The target is a recombinase zinc beta ribbon domain-containing protein from metagenomes.

Target sequence: MICPYCKKEAKWIQNKAIYGRNYGKSYMCYYCKVCDAYVGCHNNTREPLGTMANKELRDLRKQAHSIIDPLWKSGQMRRNEVYNMLKKKFGKVIHIGESDVELCNLIIKELV

Starting minibinder sequence: QEDLEHMSLRELMRLATRHARRGRVREAKRAFKAAFRRHPRKFARSDRSVGKYAVRFFRAIFAQ

Backbone model:
């Protein structure tokens, strides 16, 4: 996997290198130390959960999740209902784990 | 004259929904933003109370 920030190959490592110990059941990730950019993987496979994110983007994605996830994790709406509502609002399918800085900022500004 | 600083999460979210239903989008977002910024852990944990009020708010904002 190529780091989107420096364009060099990211390393496939255990996330203990980031957190000091392995975090979660799926602890394999793609990591670029120079850019402090990473993304987790499905079930410790090489399949990424989304795109690599540096600290700025990770913080923005966390904010977007904090606004959106209560709608369906609280049991008030089904997840597909929530994401259909977002699709109608933004004119495209929303996947937070693949969203860039510009889209995350737009989501946050339109919702908060 | 609204005193957002002294309102609870519940009061802020209800105020946001009330403004949204009346078409006062700026006031609605100001109240919602106050709720979000002052209660970050409740939003991050998807507390049931947050989810209930957030659904009402967003349905009101997106309805018209």
């Amino acid at each position: 996997m190529i780091c989107p920030y420096c364009k060099k190959e990211a390393k496939w490592i255990q996330n203990k290198a980031i957190y000091g110990r392995n975090y979660g059941k799926s602890y394999m990730c793609y990591y670029c130390k120079v850019c402090d950019a990473y993304v987790g993987c499905h079930n410790n496979t090489r399949e990424p959960l989304g795109t690599m994110a540096n600290k700025e983007l990770r913080d923005l994605r966390k904010q977007a999740h904090s606004i959106i996830d209560p709608l369906w994790k609280s049991g008030q709406m089904r997840r597909n209902e929530v994401y259909n509502m977002l699709k109608k609002k933004f004119g495209k399918v929303i996947h937070i784990g693949e969203s860039d800085v510009e889209l995350c900022n737009l989501i946050i500004k339109e919702l908060v | 004259q609204e005193d957002l600083e002294h309102m609870s999460l519940r009061e802020l979210m209800r105020l946001a929904t009330r403004h949204a239903r009346r078409g006062r989008v700026r006031e609605a977002k100001r109240a919602f933003k106050a709720a979000f910024r002052r209660h970050p852990r409740k939003f991050a944990r998807s507390d049931r109370s947050v989810g209930k009020y957030a659904v009402r708010f967003f349905r009101a904002i997106f309805a018209q």

All structures and binding effects described here are predicted by computation rather than measured.

## Trial 1: Positions 32, 44 and 57

The binder variant Phe32Tyr + Ala44Gln + Phe57Tyr is predicted to engage the target more strongly than the starting design, and it becomes the reference. Tyr32 rests against target Val112, as the phenylalanine did, and Tyr57 still only grazes target Leu111. Gln44 lightly brushes target Lys62 as well as Ser66. The mutations add polar groups while preserving both rings, but such similar contacts do not explain the gain.

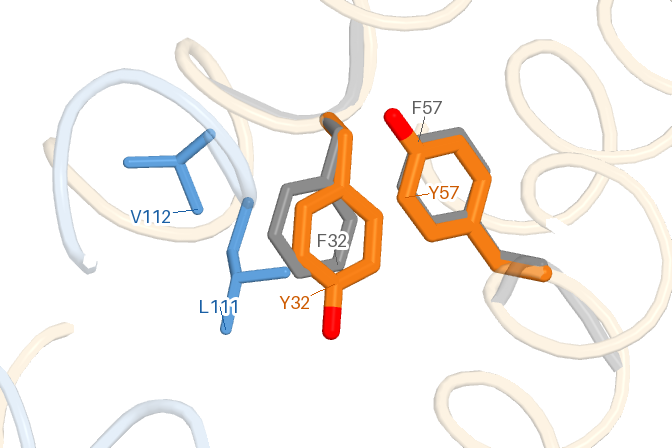
Phe32Tyr and Phe57Tyr near target Leu111 and Val112, with old side chains gray, new ones orange and target residues blue. Only one of the repeated predictions is pictured each time, with dashes for its possible hydrogen bonds; the description keeps to bonds found in a majority of the models.

## Trial 2: Positions 29 and 47

The predicted effect of Lys29Arg + Asp47Gln on binding is strongly unfavorable. On binder helix 2, Lys29 donates a hydrogen bond to the backbone of target Glu110; the longer arginine bonds instead to the backbone of Lys109 and Val112. Gln47 makes only glancing contacts, as the aspartate did. Binder Phe58 also loses target Ile67, so looser hydrophobic packing may contribute.

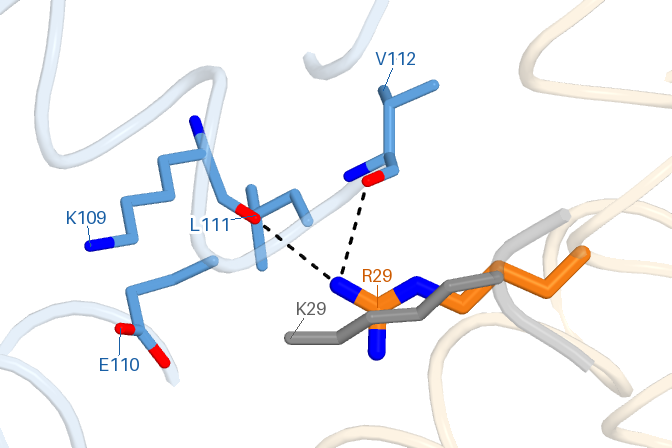
Lys29Arg beside target Lys109, Glu110, Leu111 and Val112.

## Trial 3: Positions 36 and 54

For Phe36Gln + Ala54Tyr, predicted affinity falls far below the reference. Phe36 covers target Ser66 and Ile67, whereas glutamine finds no steady partner. Tyr54 reaches much farther than alanine, meeting target Ile67, Pro70 and Leu71 and hydrogen bonding to the Ile67 backbone. However, binder Phe43, Ser46 and Val50 lose their packing, suggesting that the new ring crowds an existing fit.

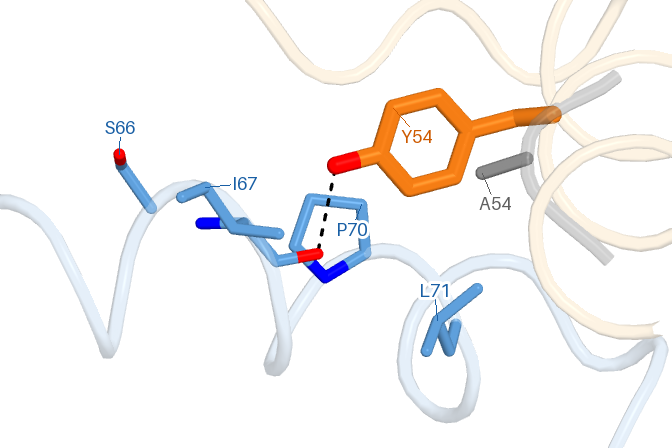
Ala54Tyr beside target Ser66, Ile67, Pro70 and Leu71.

## Trial 4: Positions 2, 46 and 57

The Glu2Arg + Ser46Gly + Tyr57Phe variant is predicted to bind much less strongly than the reference. Position 2 stays clear of the target, and position 57 remains marginal. Loop residue Ser46 lies against target Pro70, which glycine scarcely reaches, and binder Phe58 loses target Ile67. Glycine may also make the loop leading into helix 4 too flexible.

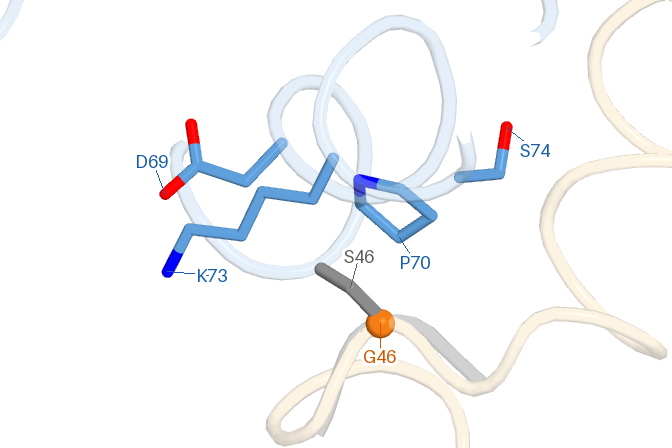
Ser46Gly beside target Asp69, Pro70, Lys73 and Ser74.

## Trial 5: Positions 32, 33 and 43

Tyr32Asp + Lys33Leu + Phe43Gln has a strongly unfavorable predicted effect, and the binder cannot be placed reliably. In the reference, Tyr32 and Lys33 flank target Val112, while Phe43 on helix 3 covers target Ser66. Exchanging both rings for polar groups plausibly removes too much packing surface.

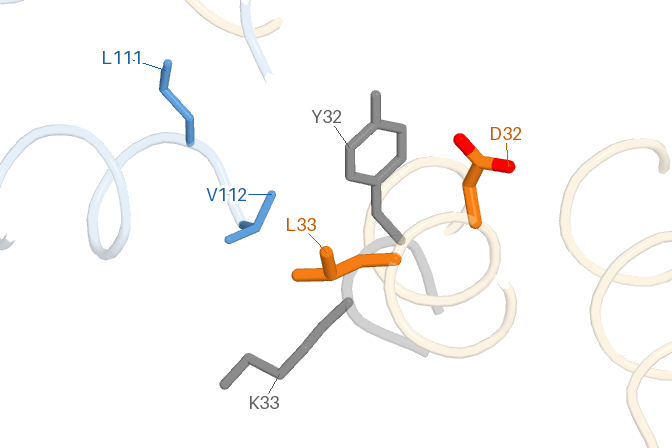
Lys33Leu and Tyr32Asp near target Leu111 and Val112, with the variant superimposed on the reference pose.

## Trial 6: Positions 43, 55 and 58

With Phe43Asn + Val55Ala + Phe58Met, predicted affinity drops steeply and the binding geometry becomes uncertain. On helix 4 of the reference, Val55 contacts target Leu71, Gln76 and Met77, and Phe58 contacts target Ile67, Leu71 and Leu111. Trimming the valine while replacing two rings probably leaves this largely hydrophobic surface poorly covered.

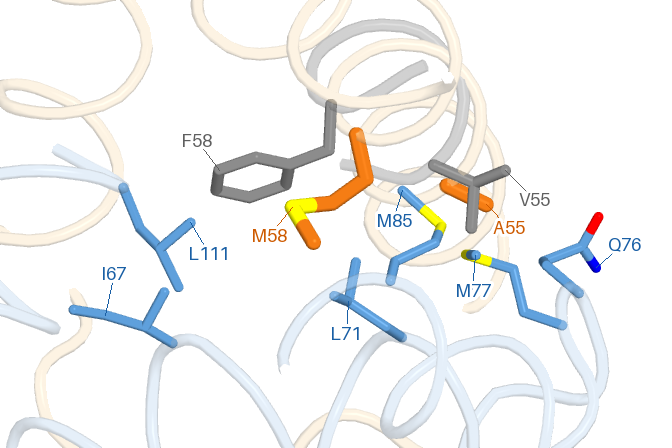
Phe58Met and Val55Ala with target Ile67, Leu71, Gln76, Met77, Met85 and Leu111.

## Trial 7: Positions 43, 46 and 52

The Phe43Val + Ser46Glu + Lys52Arg variant is expected to engage the target far more weakly than the reference, with no dependable arrangement of the complex. Lys52 was only at the fringe of target Gln76. The likelier causes are valine's shorter reach toward target Ser66 and a new negative charge near target Asp69 and Pro70.

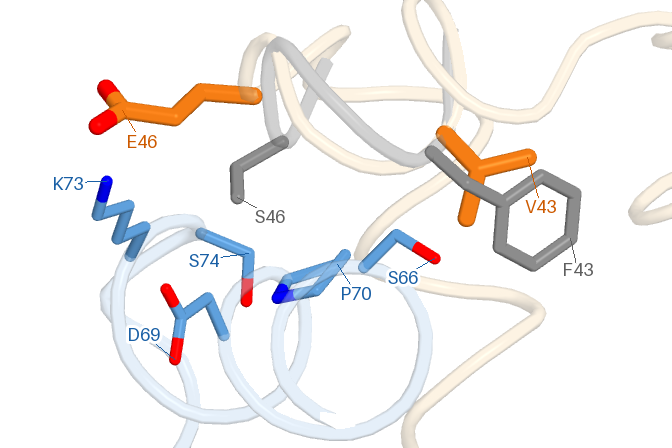
Ser46Glu and Phe43Val near target Ser66, Asp69, Pro70, Lys73 and Ser74.

## Trial 8: Positions 47 and 50

Asp47Tyr + Val50Tyr is predicted to be highly unfavorable for binding. Tyr47 settles against target Ile67 and Pro70, but Tyr50 gives up the valine's contact with Pro70. The binder shifts, pulling its Tyr32 off target Val112 and its Phe36 and Phe43 off target Ser66. Two large rings seem more than this end of helix 4 can accommodate in the original pose.

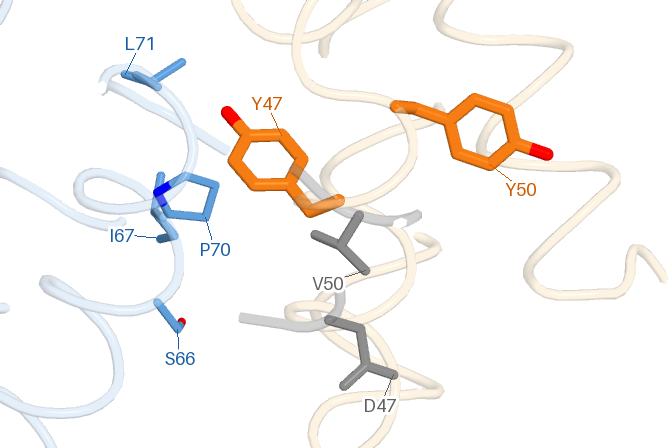
Asp47Tyr and Val50Tyr with target Ser66, Ile67, Pro70 and Leu71, the old binder superimposed on the new pose.

## Trial 9: Positions 43, 46 and 48

Predicted affinity for Phe43Met + Ser46Asn + Arg48Glu shows a large decline from the reference. Met43 leaves target Ser66, Asn46 trades target Pro70 for Lys73, and position 48 stays peripheral. Binder Val50 and Phe58 also lose target Pro70 and Ile67, respectively, suggesting a looser hold along that target helix.

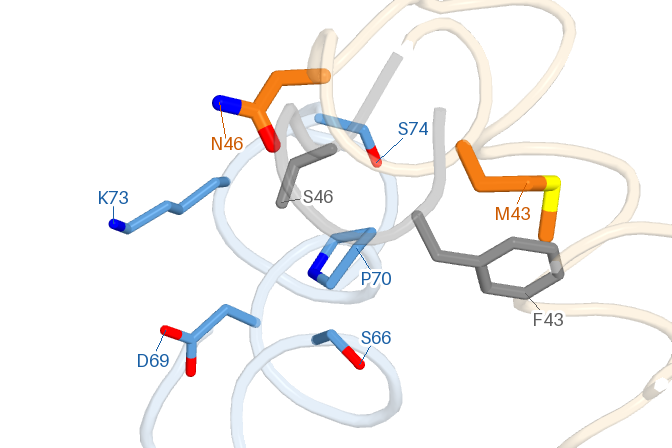
Ser46Asn and Phe43Met near target Ser66, Asp69, Pro70, Lys73 and Ser74.

## Trial 10: Positions 32 and 58

The Tyr32Val + Phe58Tyr variant binds much less strongly than the reference in the prediction. Val32 still reaches target Val112. Tyr58 hydrogen bonds to the backbone of target Leu111 but loses Ile67, while binder Lys29 releases target Glu110 and both Phe36 and Phe43 leave target Ser66. Satisfying a hydroxyl in nonpolar surroundings may come at the expense of neighboring contacts.

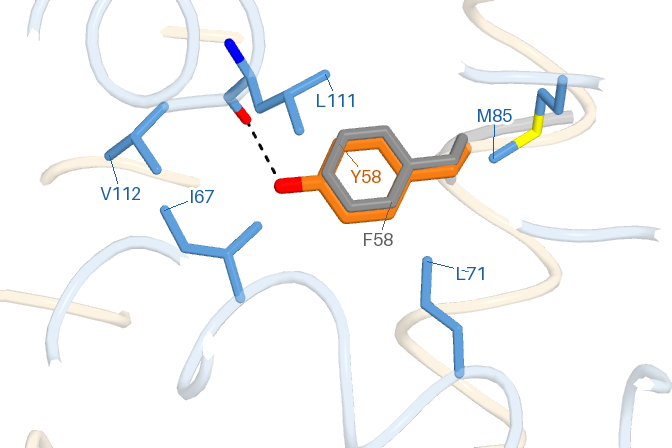
Phe58Tyr among target Ile67, Leu71, Met85, Leu111 and Val112.

## Trial 11: Positions 46, 52 and 54

The computed effect of Ser46Thr + Lys52Trp + Ala54Asp is severely unfavorable, leaving the binder's position unresolved. Ala54 sits close to target Leu71, where an aspartate would probably be costly to shield from water. Added bulk near target Pro70 and Gln76, from the other two mutations, could also interfere.

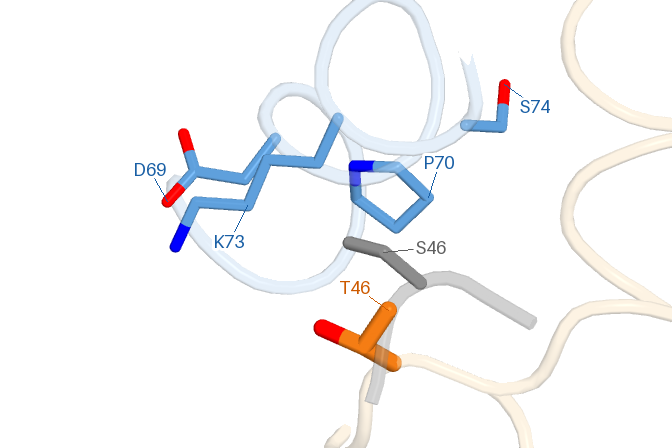
Ser46Thr beside target Asp69, Pro70, Lys73 and Ser74.

## Trial 12: Positions 29 and 59

For Lys29Gln + Arg59Met, expected affinity lies far below the reference. Gln29 loses the hydrogen bond to target Glu110. Arg59 forms a salt bridge with target Glu81, which methionine replaces with a nonpolar contact to Met85. Removing both positive charges appears to strip away useful polar anchoring.

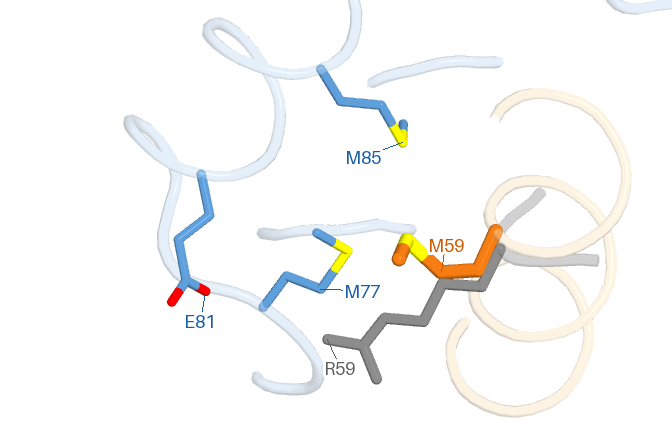
Arg59Met beside target Met77, Glu81 and Met85.

## Trial 13: Positions 52, 54 and 58

The Lys52Arg + Ala54Ser + Phe58Ile variant is predicted to bind about as strongly as the reference, which is retained. Ile58 keeps target Leu71 and Leu111 and exchanges Ile67 for Met85, so an aliphatic side chain can serve here. Ser54 remains marginal. Arg52 leans on target Gln76 and binder Lys29 gains contacts, perhaps offsetting the loss of the salt bridge from binder Arg59 to target Glu81.

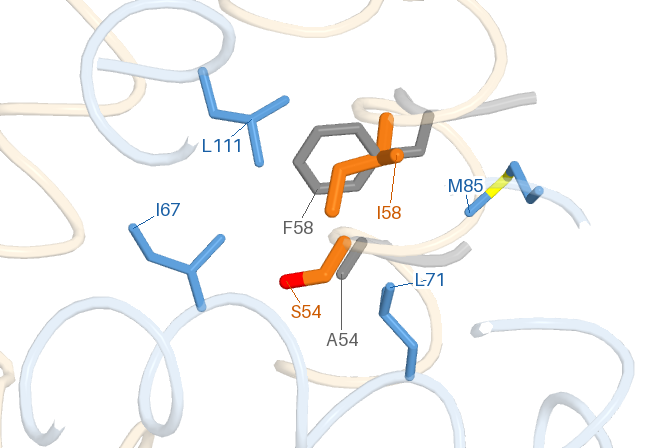
Phe58Ile and Ala54Ser with target Ile67, Leu71, Met85 and Leu111.

## Trial 14: Positions 29, 32 and 48

Lys29Glu + Tyr32Asp + Arg48Glu is strongly unfavorable for predicted binding, and no trustworthy complex emerges. Glutamate cannot donate the hydrogen bond that Lys29 gives the target backbone, and aspartate lacks the ring that covers target Val112. The added negative charge may also be repelled near target Glu110.

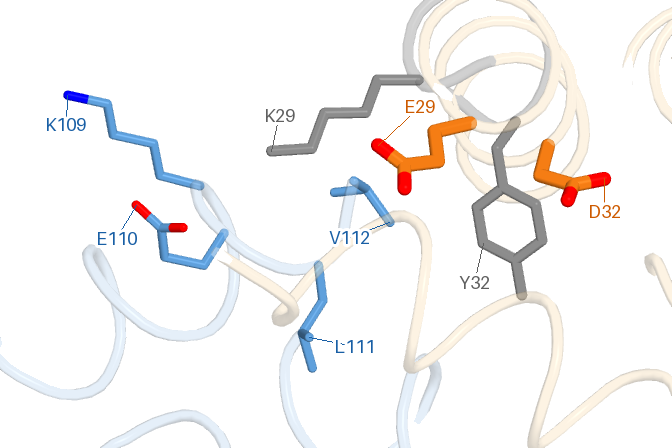
Lys29Glu and Tyr32Asp near target Lys109, Glu110, Leu111 and Val112, with the variant superimposed on the reference pose.

## Trial 15: Positions 36 and 55

With Phe36Tyr + Val55Phe, predicted affinity declines sharply. Tyr36 keeps target Ile67 but moves from Ser66 to Gln63. Phe55, although larger than valine, loses target Leu71, and the binder's salt bridge to target Glu81 breaks. The ring may be too large to sit as deeply as valine does.

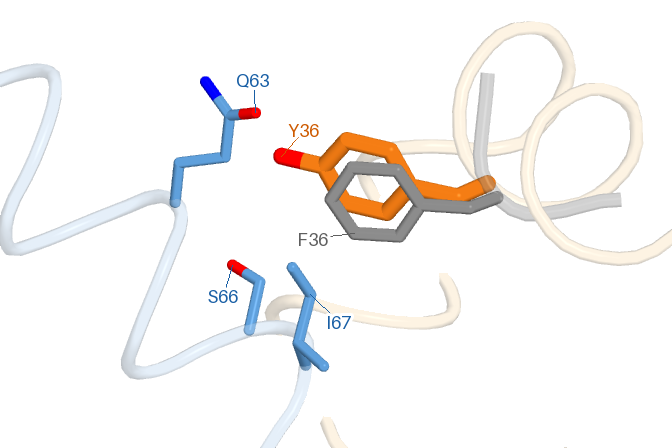
Phe36Tyr beside target Gln63, Ser66 and Ile67.

## Trial 16: Positions 36, 46 and 55

The Phe36Leu + Ser46Gln + Val55Trp variant is predicted to engage the target much less strongly than the reference. Leu36 contacts target Ile67 and Val112 but not Ser66, while Gln46 spreads across target Asp69, Pro70 and Lys73. As with Phe55, Trp55 misses target Leu71 and the bridge to Glu81 disappears, supporting a size limit at this position.

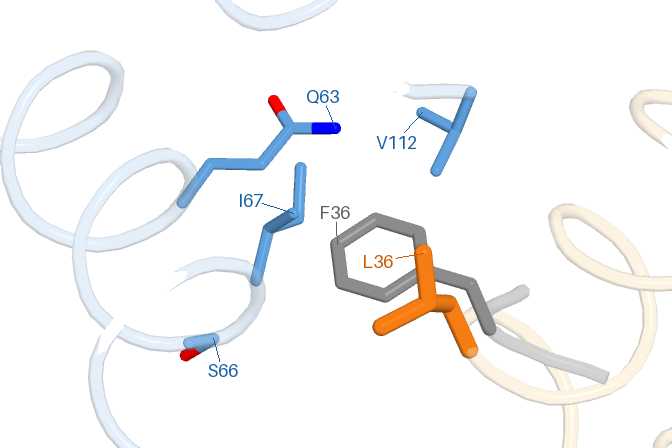
Phe36Leu with target Gln63, Ser66, Ile67 and Val112.

## Trial 17: Positions 43, 59 and 62

The predicted effect of Phe43His + Arg59Lys + Phe62His is unfavorable. His43 loses target Ser66, and Lys59 lies against target Met77 instead of pairing with Glu81. Phe62 spans target Met85, Lys89 and Leu111; histidine gives up Met85 but hydrogen bonds to the Leu111 backbone. The pose shifts, and the new bond seems insufficient compensation.

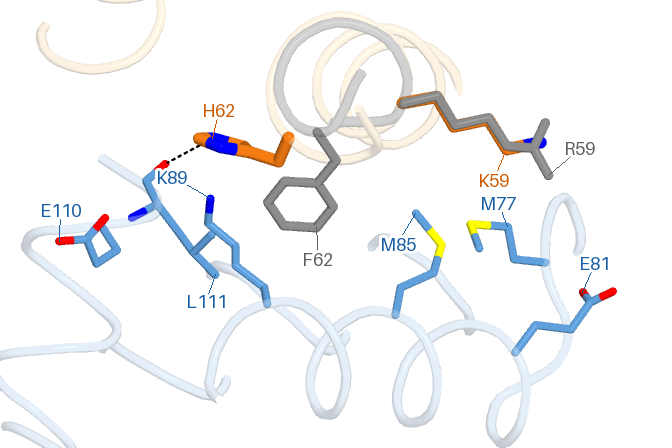
Phe62His and Arg59Lys with target Met77, Glu81, Met85, Lys89, Glu110 and Leu111.

## Trial 18: Positions 58 and 62

For Phe58Met + Phe62His, predicted affinity is essentially level with the reference, which stays in place. Met58 contacts target Leu71, Met85 and Leu111, covering the methionine that position 62 vacates. His62 hydrogen bonds to the backbone of target Glu110 and Leu111. Their tolerance here hints that the accompanying mutations drove the losses in trials 6 and 17.

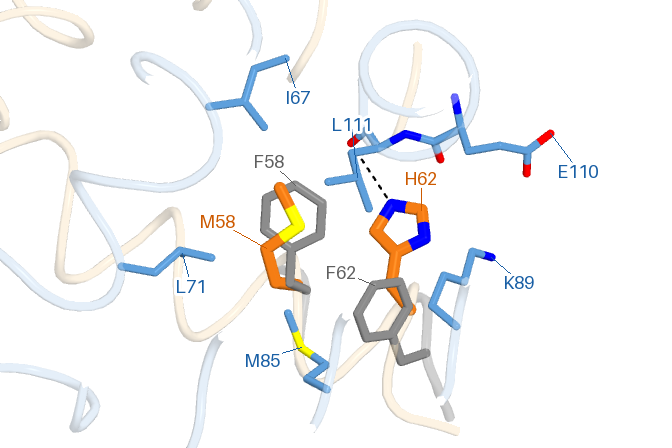
Phe58Met and Phe62His with target Ile67, Leu71, Met85, Lys89, Glu110 and Leu111.

## Trial 19: Positions 47 and 54

The Asp47Gln + Ala54Ser variant is predicted to bind more strongly than the reference and replaces it. Asp47 only skimmed target Ser74, whereas the longer, uncharged glutamine rests on Pro70, which binder Ser46 now leaves. Ser54 stays at the edge of target Leu71. The new packing may help, but neither mutation is tested alone, and Gln47 also appeared in the much poorer variant of trial 2, so context matters.

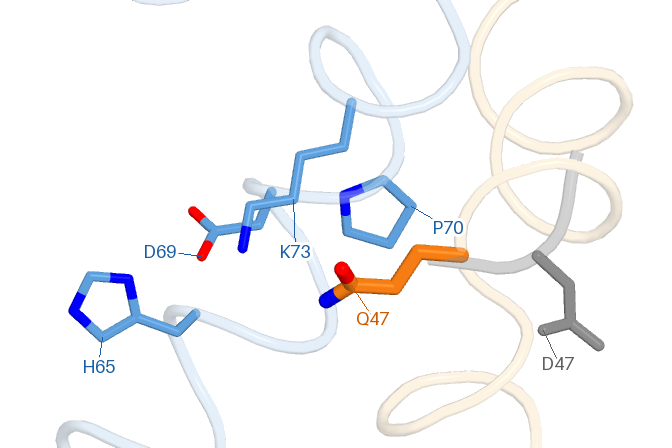
Asp47Gln beside target His65, Asp69, Pro70 and Lys73.

## What the target asks of a binder

The best design overall carries Phe32Tyr + Ala44Gln + Asp47Gln + Ala54Ser + Phe57Tyr and is predicted to bind better than the starting design, with a confidently modelled interface.

Final sequence: QEDLEHMSLRELMRLATRHARRGRVREAKRAYKAAFRRHPRKFQRSQRSVGKYSVRYFRAIFAQ

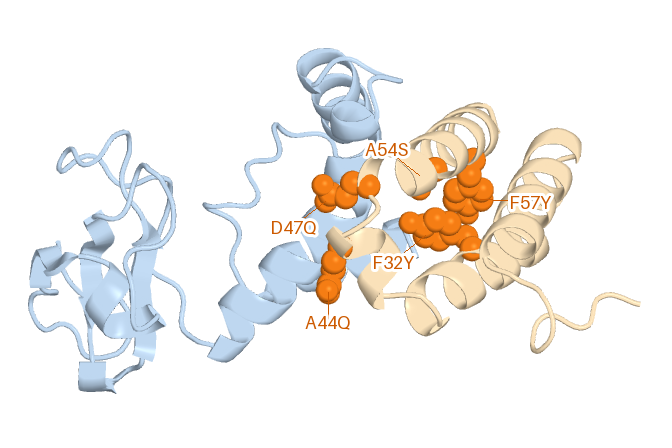
The final complex, with the target pale blue, the binder pale orange and side chains that differ from the start as orange spheres.

Because mutations were tested in groups, preferences at individual positions are inferences. The predictions favor a hydrophobic center, with binder Phe36 on target Ile67, compact valines at 50 and 55 against target Pro70 and Leu71, and Phe43 on target Ser66. Binder position 58 suits a nonpolar side chain facing target Leu71 and Leu111, whether phenylalanine, isoleucine or methionine. Phe62 covers target Met85 and Lys89, though histidine is tolerated alongside Met58.

Around this center, the predictions favor binder Tyr32 and Lys33 against target Val112, Lys29 bonded to the target Glu110 backbone, and Arg59 paired with target Glu81. They also favor glutamine at binder position 47, together with small serines at 46 and 54. They disfavor large rings at 47, 50, 54 and 55, acidic residues at 29, 32 and 54, and replacement of Phe36 or Phe43. A new contact is seldom expected to help when it displaces the packing already in place.